Interviewer: What surface of the target does the binder cover?

Designer: A mostly helical face of an HTH cro/C1-type domain-containing protein. Small hydrophobic side chains lie among arginines and a glutamate, with aspartates in the neighboring loops.

Interviewer: The binder is a nanobody, and both chains are numbered sequentially.

The target is: MQKPALTGQGSAPSDGQVTILPPDPDLTALRVVLARLRAERGWTFDELADHSGLARRTLIDLEHGRTTGSVTTWHTLAHTFDVPIEHFLSALCDDHTPPGTTTA

The starting design is: QVQLQESGGGLVQAGGSLRLSCAVSGSGVRIYVRGWYRQAPGKQREFVASIFSAGFTLYRDSVKGRFTISRDNAKNTVYLQMNSLKPEDTAVYYCNALGVPYSNPRELIDYWGQGTQVTVSS

Predicted complex (target, then binder):
């Protein structure tokens, strides 16, 4: 959507510049990565809680999409599963082109 | 509804190679990860490999360096290249996809193929 060209009354400045807002994150992809990593290990939520130190309810809410989780939470999960933290962060771009990969 | 059809199984001597294919079809579901599981007689189904939509892969430790998962998005197909096969790789190999129905985006649903037999003789 182009930034609105001049609005209503008065001498609003010309707004011919195009502003492209960042895409929304794919939060579903994030919880899919969590679900698959837990399934790969064959862990229950209780076992994941034991390995991560996070509360069982926190983990259930994350995987079911009730909460998004904090940066601290995803850092803990990346270490728990021993995977690069980028596995979680790159999932946020599942439904659009990731930044820094488009033709410059 | 998602349908998965495996092909490429068969009998091979130890040290040999096979390439499994899985065609993924259907609508109404966004597929986030595709992969392979296997089940030997009398054993539980076990994870083999997965490839996520973002492109990163996961492998069971015992197959790392021998198996390679890949995809062809134009054909909606996932592949498992199996090299240096061992008798312990003998199993029925199942294609798997994890997806989210557009009608209920809080659900994560596993879809399974019917399986293809891989037999590695010594």
């Amino acid at each position: 959507m182009q930034k609105p060209a001049l609005t209503g009354q008065g001498s609003a400045p010309s707004d011919g510049q195009v502003t492209i807002l960042p895409p929304d994150p794919d939060l579903t992809a994030l919880r899919v990565v969590l679900a698959r990593l837990r399934a790969e290990r064959g862990w229950t939520f209780d076992e994941l809680a034991d390995h991560s130190g996070l509360a069982r309810r926190t983990l259930i809410d994350l995987e079911h999409g009730r909460t998004t989780g904090s940066v601290t939470t995803w850092h803990t999960l990346a270490h728990t599963f021993d995977v690069p933290i980028e596995h979680f962060l790159s999932a946020l771009c599942d439904d659009h082109t990731p930044p820094g990969t488009t033709t410059a | 509804q998602v349908q998965l059809q495996e092909s490429g199984g068969g009998l091979v001597q130890a040290g040999g190679s096979l390439r499994l294919s899985c065609a993924v079809s259907g609508s109404g579901v966004r597929i986030y990860v595709r992969g392979w599981y296997r089940q030997a007689p009398g054993k539980q189904r076990e994870f083999v490999a997965s490839i996520f939509s973002a492109g990163f892969t996961l492998y069971r430790d015992s197959v790392k360096g021998r198996f390679t998962i890949s995809r062809d998005n134009a054909k909606n197909t996932v592949y498992l290249q199996m090299n240096s096969l061992k008798p312990e790789d003998t199993a029925v190999y199942y294609c798997n996809a994890l997806g989210v129905p557009y009608s209920n985006p809080r659900e994560l649903i596993d879809y399974w193929g019917q399986g293809t037999q891989v037999t590695v003789s010594s």

How do they meet?

Designer: In CDR1, the binder's R30 pairs with target D26 and D94, while Y32 lies against the patch around target A29 and V32. In CDR2, F52 and F56 cover target V33. CDR3 reaches target R31, V32 and R36. All structures and changes in binding here are predictions, with none measured.

Interviewer: What does F56Y do in CDR2?

Designer: The score is essentially unchanged. Phenylalanine rests against target V33 and H87, whereas tyrosine only grazes H87 and S90. The added hydroxyl finds no steady partner, and we keep the starting design.

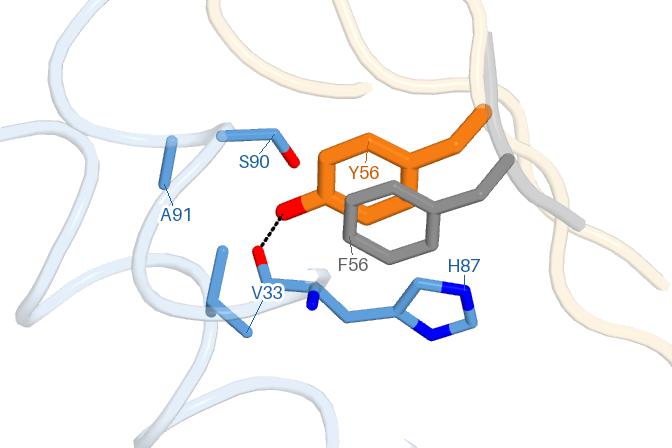
F56Y with target V33, H87, S90 and A91, showing the old side chain in gray, the new one in orange and target residues in blue. Here and below, any dashes link polar atoms that lie close in one sampled model; some don't hold up in repeat predictions, and the text doesn't count them.

Interviewer: And S50R/F52D/L108P, across CDR2 and CDR3?

Designer: That design is far inferior by the score, and no reliable binding pose emerges. Originally, F52 lies against target V33 and R36, L108 covers target V32, and S50 just reaches R36. Losing hydrophobic cover or placing an arginine near R36 could each hurt, but their effects cannot be separated.

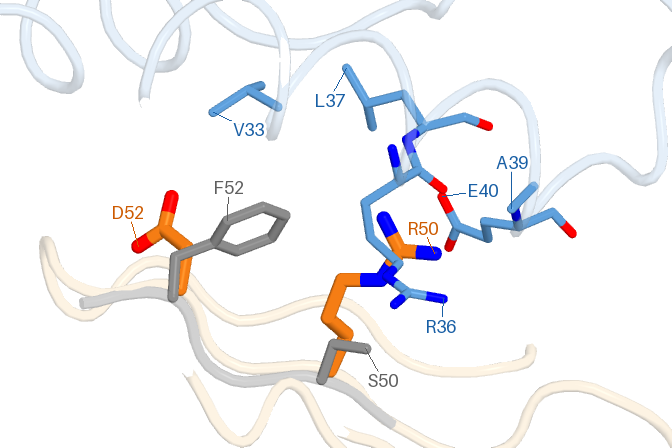
F52D and S50R, with the variant laid onto the earlier pose, beside target V33, R36, L37, A39 and E40.

Interviewer: What about N96Y in CDR3?

Designer: The calculation has no real preference. Tyrosine preserves the asparagine's hydrogen bond to target R36 and adds packing against it, but the binder's D110 loses its salt bridge to that arginine. Gain and loss may cancel, and N96 stays.

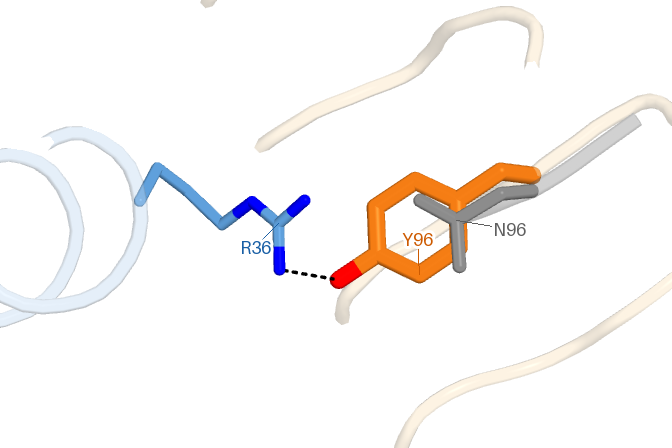
N96Y beside target R36.

Interviewer: How does R34K fare in CDR1?

Designer: Predicted binding stays about the same. Neither side chain makes steady contact with the target, and the positive charge is conserved. This design is not adopted.

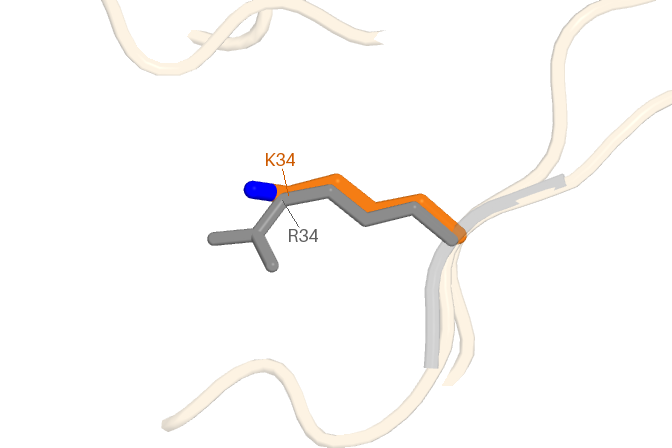
R34K, with no target residue close enough to be drawn.

Interviewer: What happens with E107P in CDR3?

Designer: It is predicted to improve binding, and becomes the current lead. The glutamate has no steady target contact, and proline only brushes target R31, so contacts explain little. Proline restricts the backbone, and may steady the stretch where the binder's P105 and R106 meet R31.

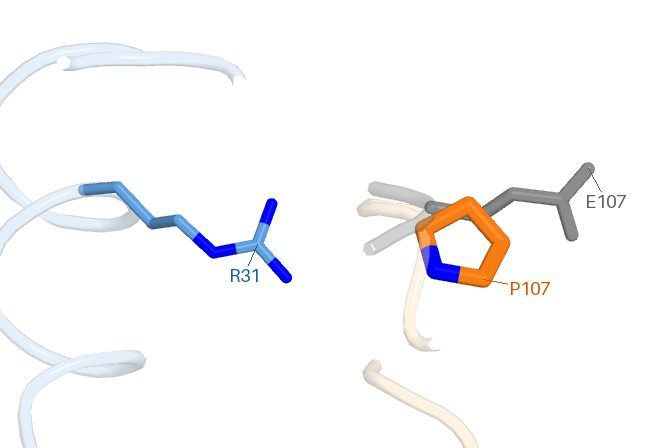
E107P near target R31.

Interviewer: And S53G in CDR2?

Designer: It ties with the current lead, which we retain. Serine hydrogen-bonds to target D94, while glycine makes only glancing contact. That bond apparently contributes little on balance.

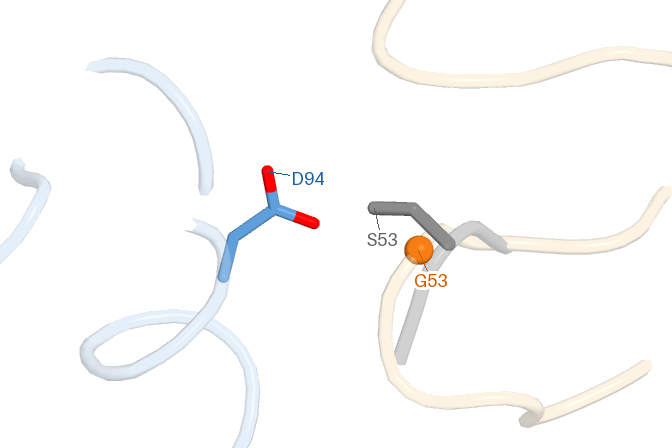
S53G beside target D94.

Interviewer: What comes of S53R/F56L/D110G?

Designer: The calculation strongly disfavors it. R53 replaces serine's hydrogen bond with a salt bridge to target D94, and the binder's P105 gains a backbone hydrogen bond to target R31. However, L56 keeps only target H87, giving up V33, and G110 cannot pair with target R36. The losses may outweigh the gains, though no single mutation can be blamed.

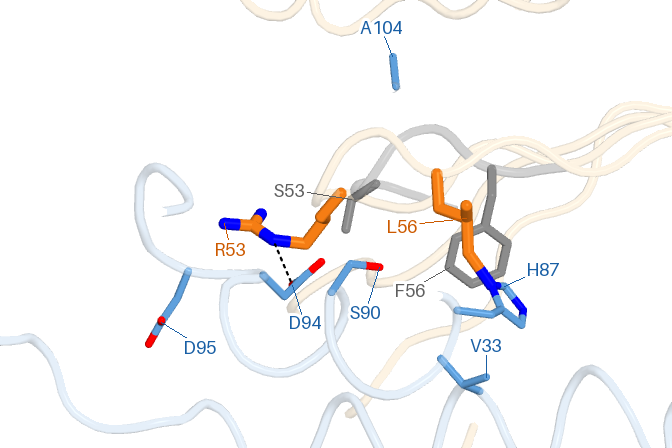
F56L and S53R with target V33, H87, S90, D94, D95 and A104.

Interviewer: How about D110Q alone, in CDR3?

Designer: It is predicted to impair binding. Neutral glutamine forfeits the salt bridge to target R36, and the binder's L98 also comes away from R36, although P105 gains its backbone bond to target R31. Since N96Y loses the same bridge without penalty, the overall support around R36 may matter more than that one pairing.

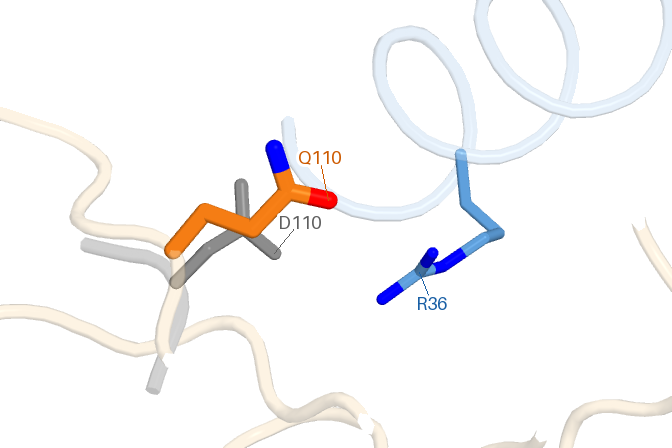
D110Q near target R36.

Interviewer: What does Y59E do in CDR2?

Designer: It makes no appreciable difference to the score, so Y59 stays. Both residues only skim target E40. Like charges repel, but this position is probably too peripheral for that to register.

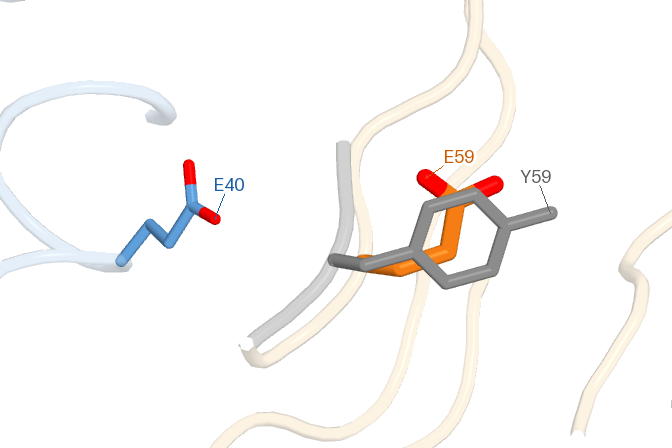
Y59E near target E40.

Interviewer: And Y32K/F56G/L58N, across CDR1 and CDR2?

Designer: By the score, it is inferior to the current lead. K32 forms salt bridges with target D26 and D94, but the binder's R30 loses its bonds to D94, perhaps through competition. G56 gives up the ring that covers target V33 and H87, and N58 turns leucine's packing on target L37 and E40 into faint contacts. New hydrogen bonds, from S50 to target E40 and P105 to target R31, evidently do not compensate.

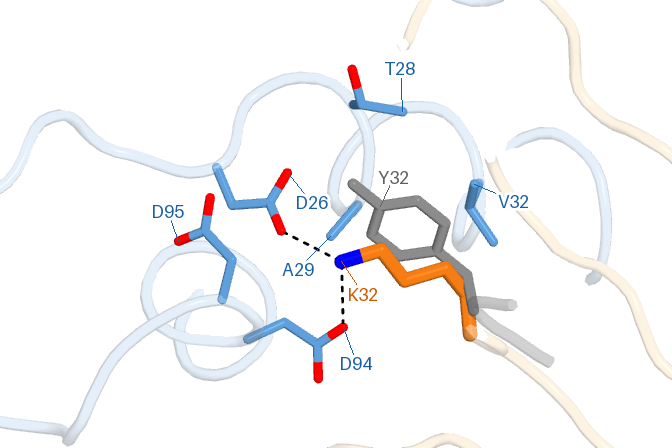
Y32K with target D26, T28, A29, V32, D94 and D95.

Interviewer: What about Y59W?

Designer: The calculation rates it level with the current lead, and it is set aside. Tryptophan loses even tyrosine's light touch on target E40. Together with Y59E, this suggests the position has little role in the interface.

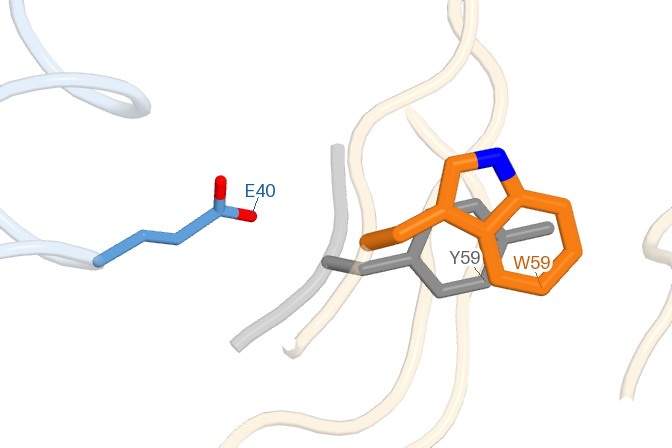
Y59W with target E40.

Interviewer: How does R106L fare in CDR3?

Designer: Binding is predicted to hold steady, and the current lead stands. The hydrogen bond to target R31 survives because it comes from the backbone. Leucine adds contact with target G65, and the binder's P105 also bonds to R31, without net benefit. The arginine side chain seems dispensable.

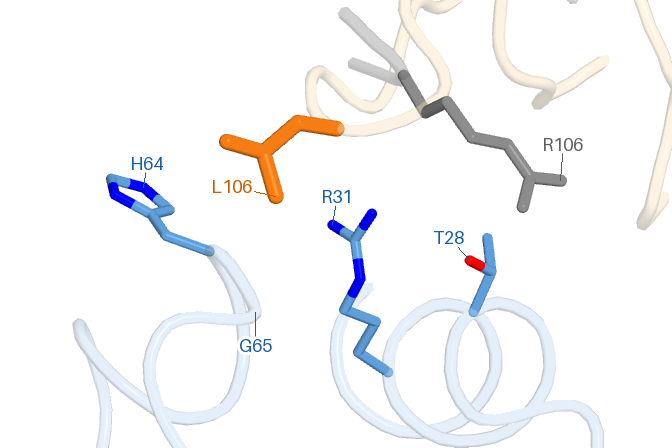
R106L with target T28, R31, H64 and G65.

Interviewer: And R30H/F52I/L108M, with a mutation in each CDR?

Designer: The calculation disfavors it. H30 hydrogen-bonds to target D94 but lacks arginine's salt bridge. I52 leaves target V32, V33 and R36 for H87, and the binder's F56 shifts from V33 toward target E86. M108 keeps target R31 and V32 and adds A35, while S50 gains a bond to target E40. Uncovering V33 and losing the charge pair are plausible costs, though neither is isolated.

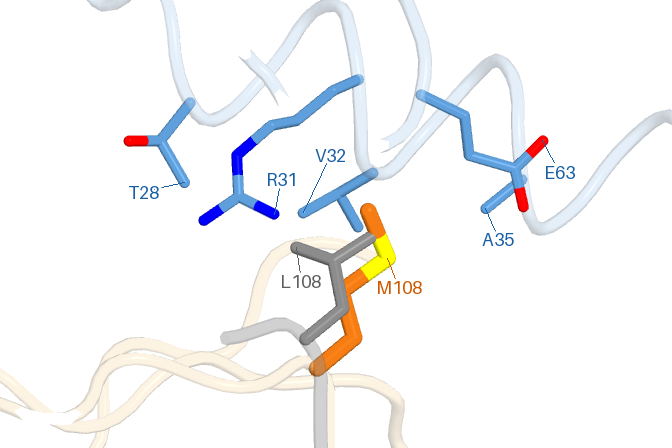
L108M with target T28, R31, V32, A35 and E63.

Interviewer: What happens with S53V/N96T/L108W?

Designer: It is predicted to impair binding severely, and the model cannot place the binder with confidence. In the current lead, S53 bonds to target D94, N96 lightly touches target R36, and L108 fits against target R31 and V32. Valine cannot make that side-chain bond, and tryptophan may be too bulky, but without a pose the cause remains uncertain.

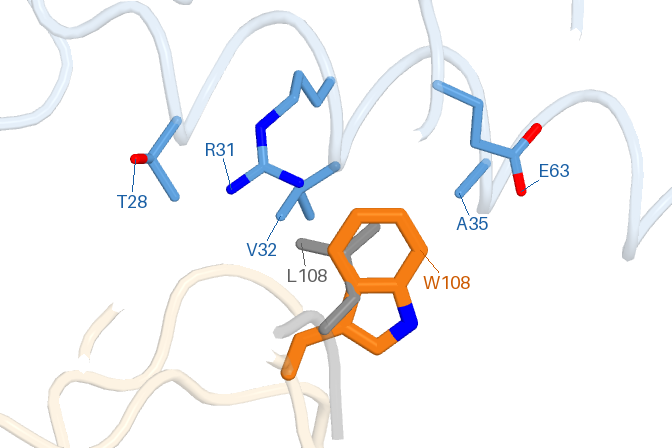
L108W with target T28, R31, V32, A35 and E63.

Interviewer: What about L58T in CDR2?

Designer: It is far superior by the score, and takes over as the current lead, with E107P retained. Leucine lies against target L37 and E40, whereas threonine hydrogen-bonds to E40. The binder's S50 also bonds to E40, and F52 gains target H87, although F56 slips off target V33. A carboxylate is probably better served by hydroxyls than by a hydrocarbon neighbor. The S50 bond also appears in disfavored designs, so it is no guarantee by itself.

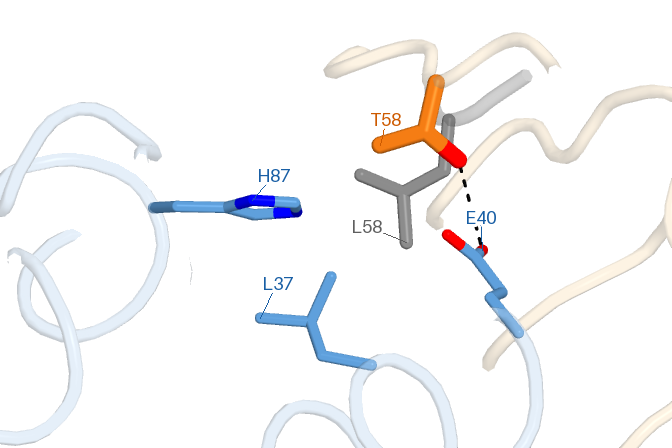
L58T with target L37, E40 and H87.

Interviewer: And S50Y, also in CDR2?

Designer: That is heavily disfavored by the calculation. Serine now hydrogen-bonds to both target R36 and E40, and tyrosine merely presses against them. It still carries a hydroxyl, but the ring presumably holds it too far out for this polar spot.

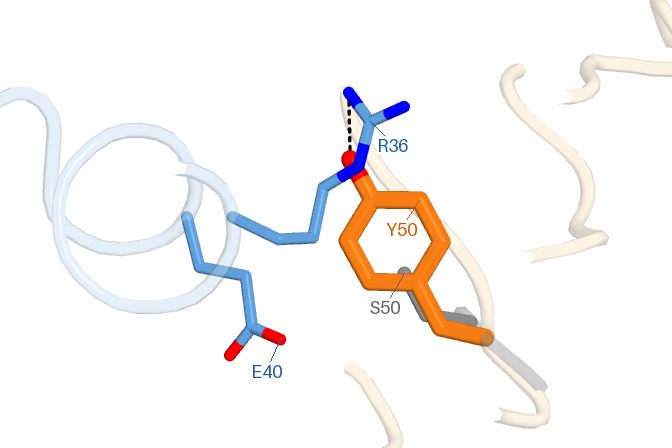
S50Y beside target R36 and E40.

Interviewer: What comes of R34K/R106G/L108I?

Designer: Binding is predicted to improve, and all three mutations enter the current lead. K34 just reaches target R36, G106 keeps the backbone bond to target R31, and I108 covers target R31 and V32 as leucine does. The binder's A54 gains contact with target S90. Meanwhile, Y32 loses its bond to target D26, F52 leaves target H87, and D110 loses its bridge to R36. These contacts do not clearly explain the gain. R34K is neutral alone in an earlier design, which hints at the CDR3 mutations without crediting either.

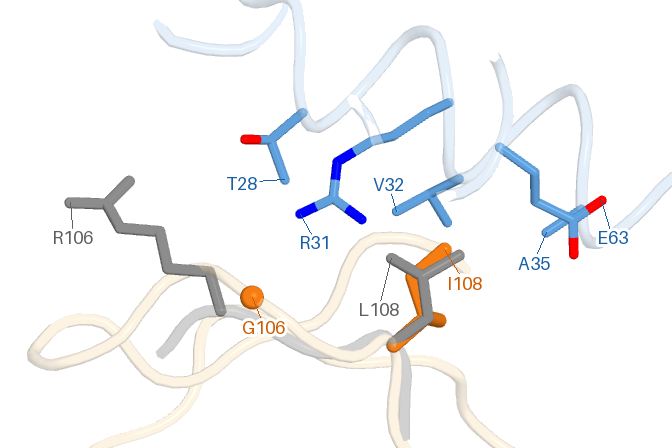
L108I and R106G with target T28, R31, V32, A35 and E63.

Interviewer: How does T58D fare?

Designer: It is inferior by the score, so threonine stays. Aspartate forms a salt bridge with target R41, but replaces the hydrogen bond to target E40 with a close approach of two negative charges. The binder's S50 also loses its bond to target R36. Repulsion and lost hydrogen bonds probably outweigh the new pairing.

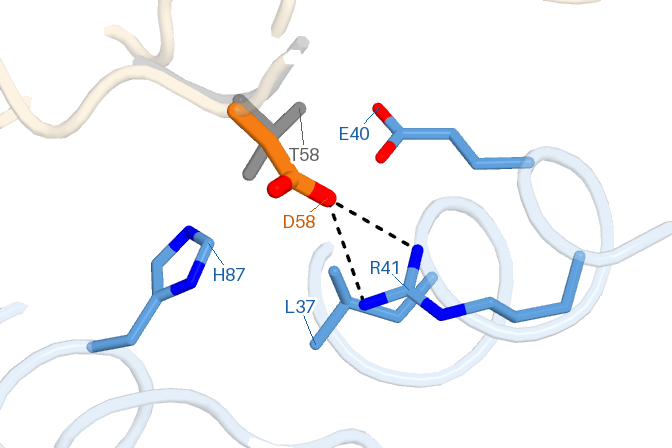
T58D with target L37, E40, R41 and H87.

Interviewer: Which design is best overall?

Designer: The one carrying R34K/L58T/R106G/E107P/L108I. It is far superior to the start by the score, and its interface is predicted with confidence.

Its sequence is: QVQLQESGGGLVQAGGSLRLSCAVSGSGVRIYVKGWYRQAPGKQREFVASIFSAGFTTYRDSVKGRFTISRDNAKNTVYLQMNSLKPEDTAVYYCNALGVPYSNPGPIIDYWGQGTQVTVSS

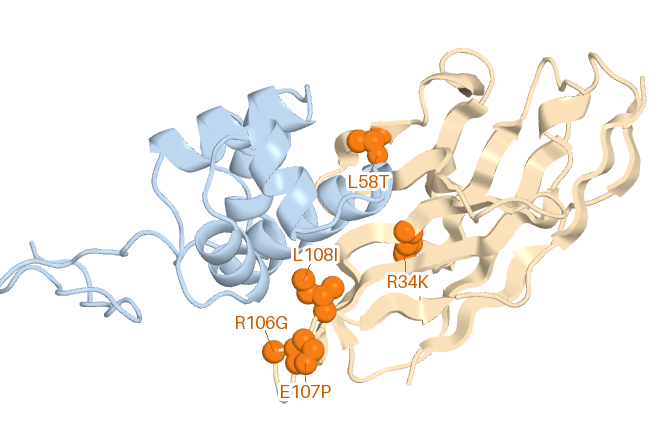
The final complex, with the target in pale blue, the binder in pale orange and the side chains that differ from the start as orange spheres.

Interviewer: What does this target want from a binder?

Designer: The predictions favor small hydroxyl side chains at binder positions 50 and 58, with T58 bonding to target E40 and S50 linking E40 and R36. Target R36 is further supported by the binder's V33, Y37, N96 and L98. Aspartate is preferred to glutamine at binder position 110, although its salt bridge is absent from the best design.

The hydrophobic patch around target V32 and V33 is covered by the aromatic Y32, F52 and F56 and the aliphatic I108, while the binder's R30 pairs with target D94. Evidence for these preferences comes mostly from combined mutations, so it is less certain. Target R31 is held by the CDR3 backbone, where proline is favored at 107 and position 106 accepts quite different side chains. Binder position 59 is also tolerant.

The calculations argue against bulk at binder position 50, a negative charge at 58, and combinations that strip aromatic cover from the patch. A new salt bridge is not expected to help when it comes at the cost of the packing and hydrogen bonds around it.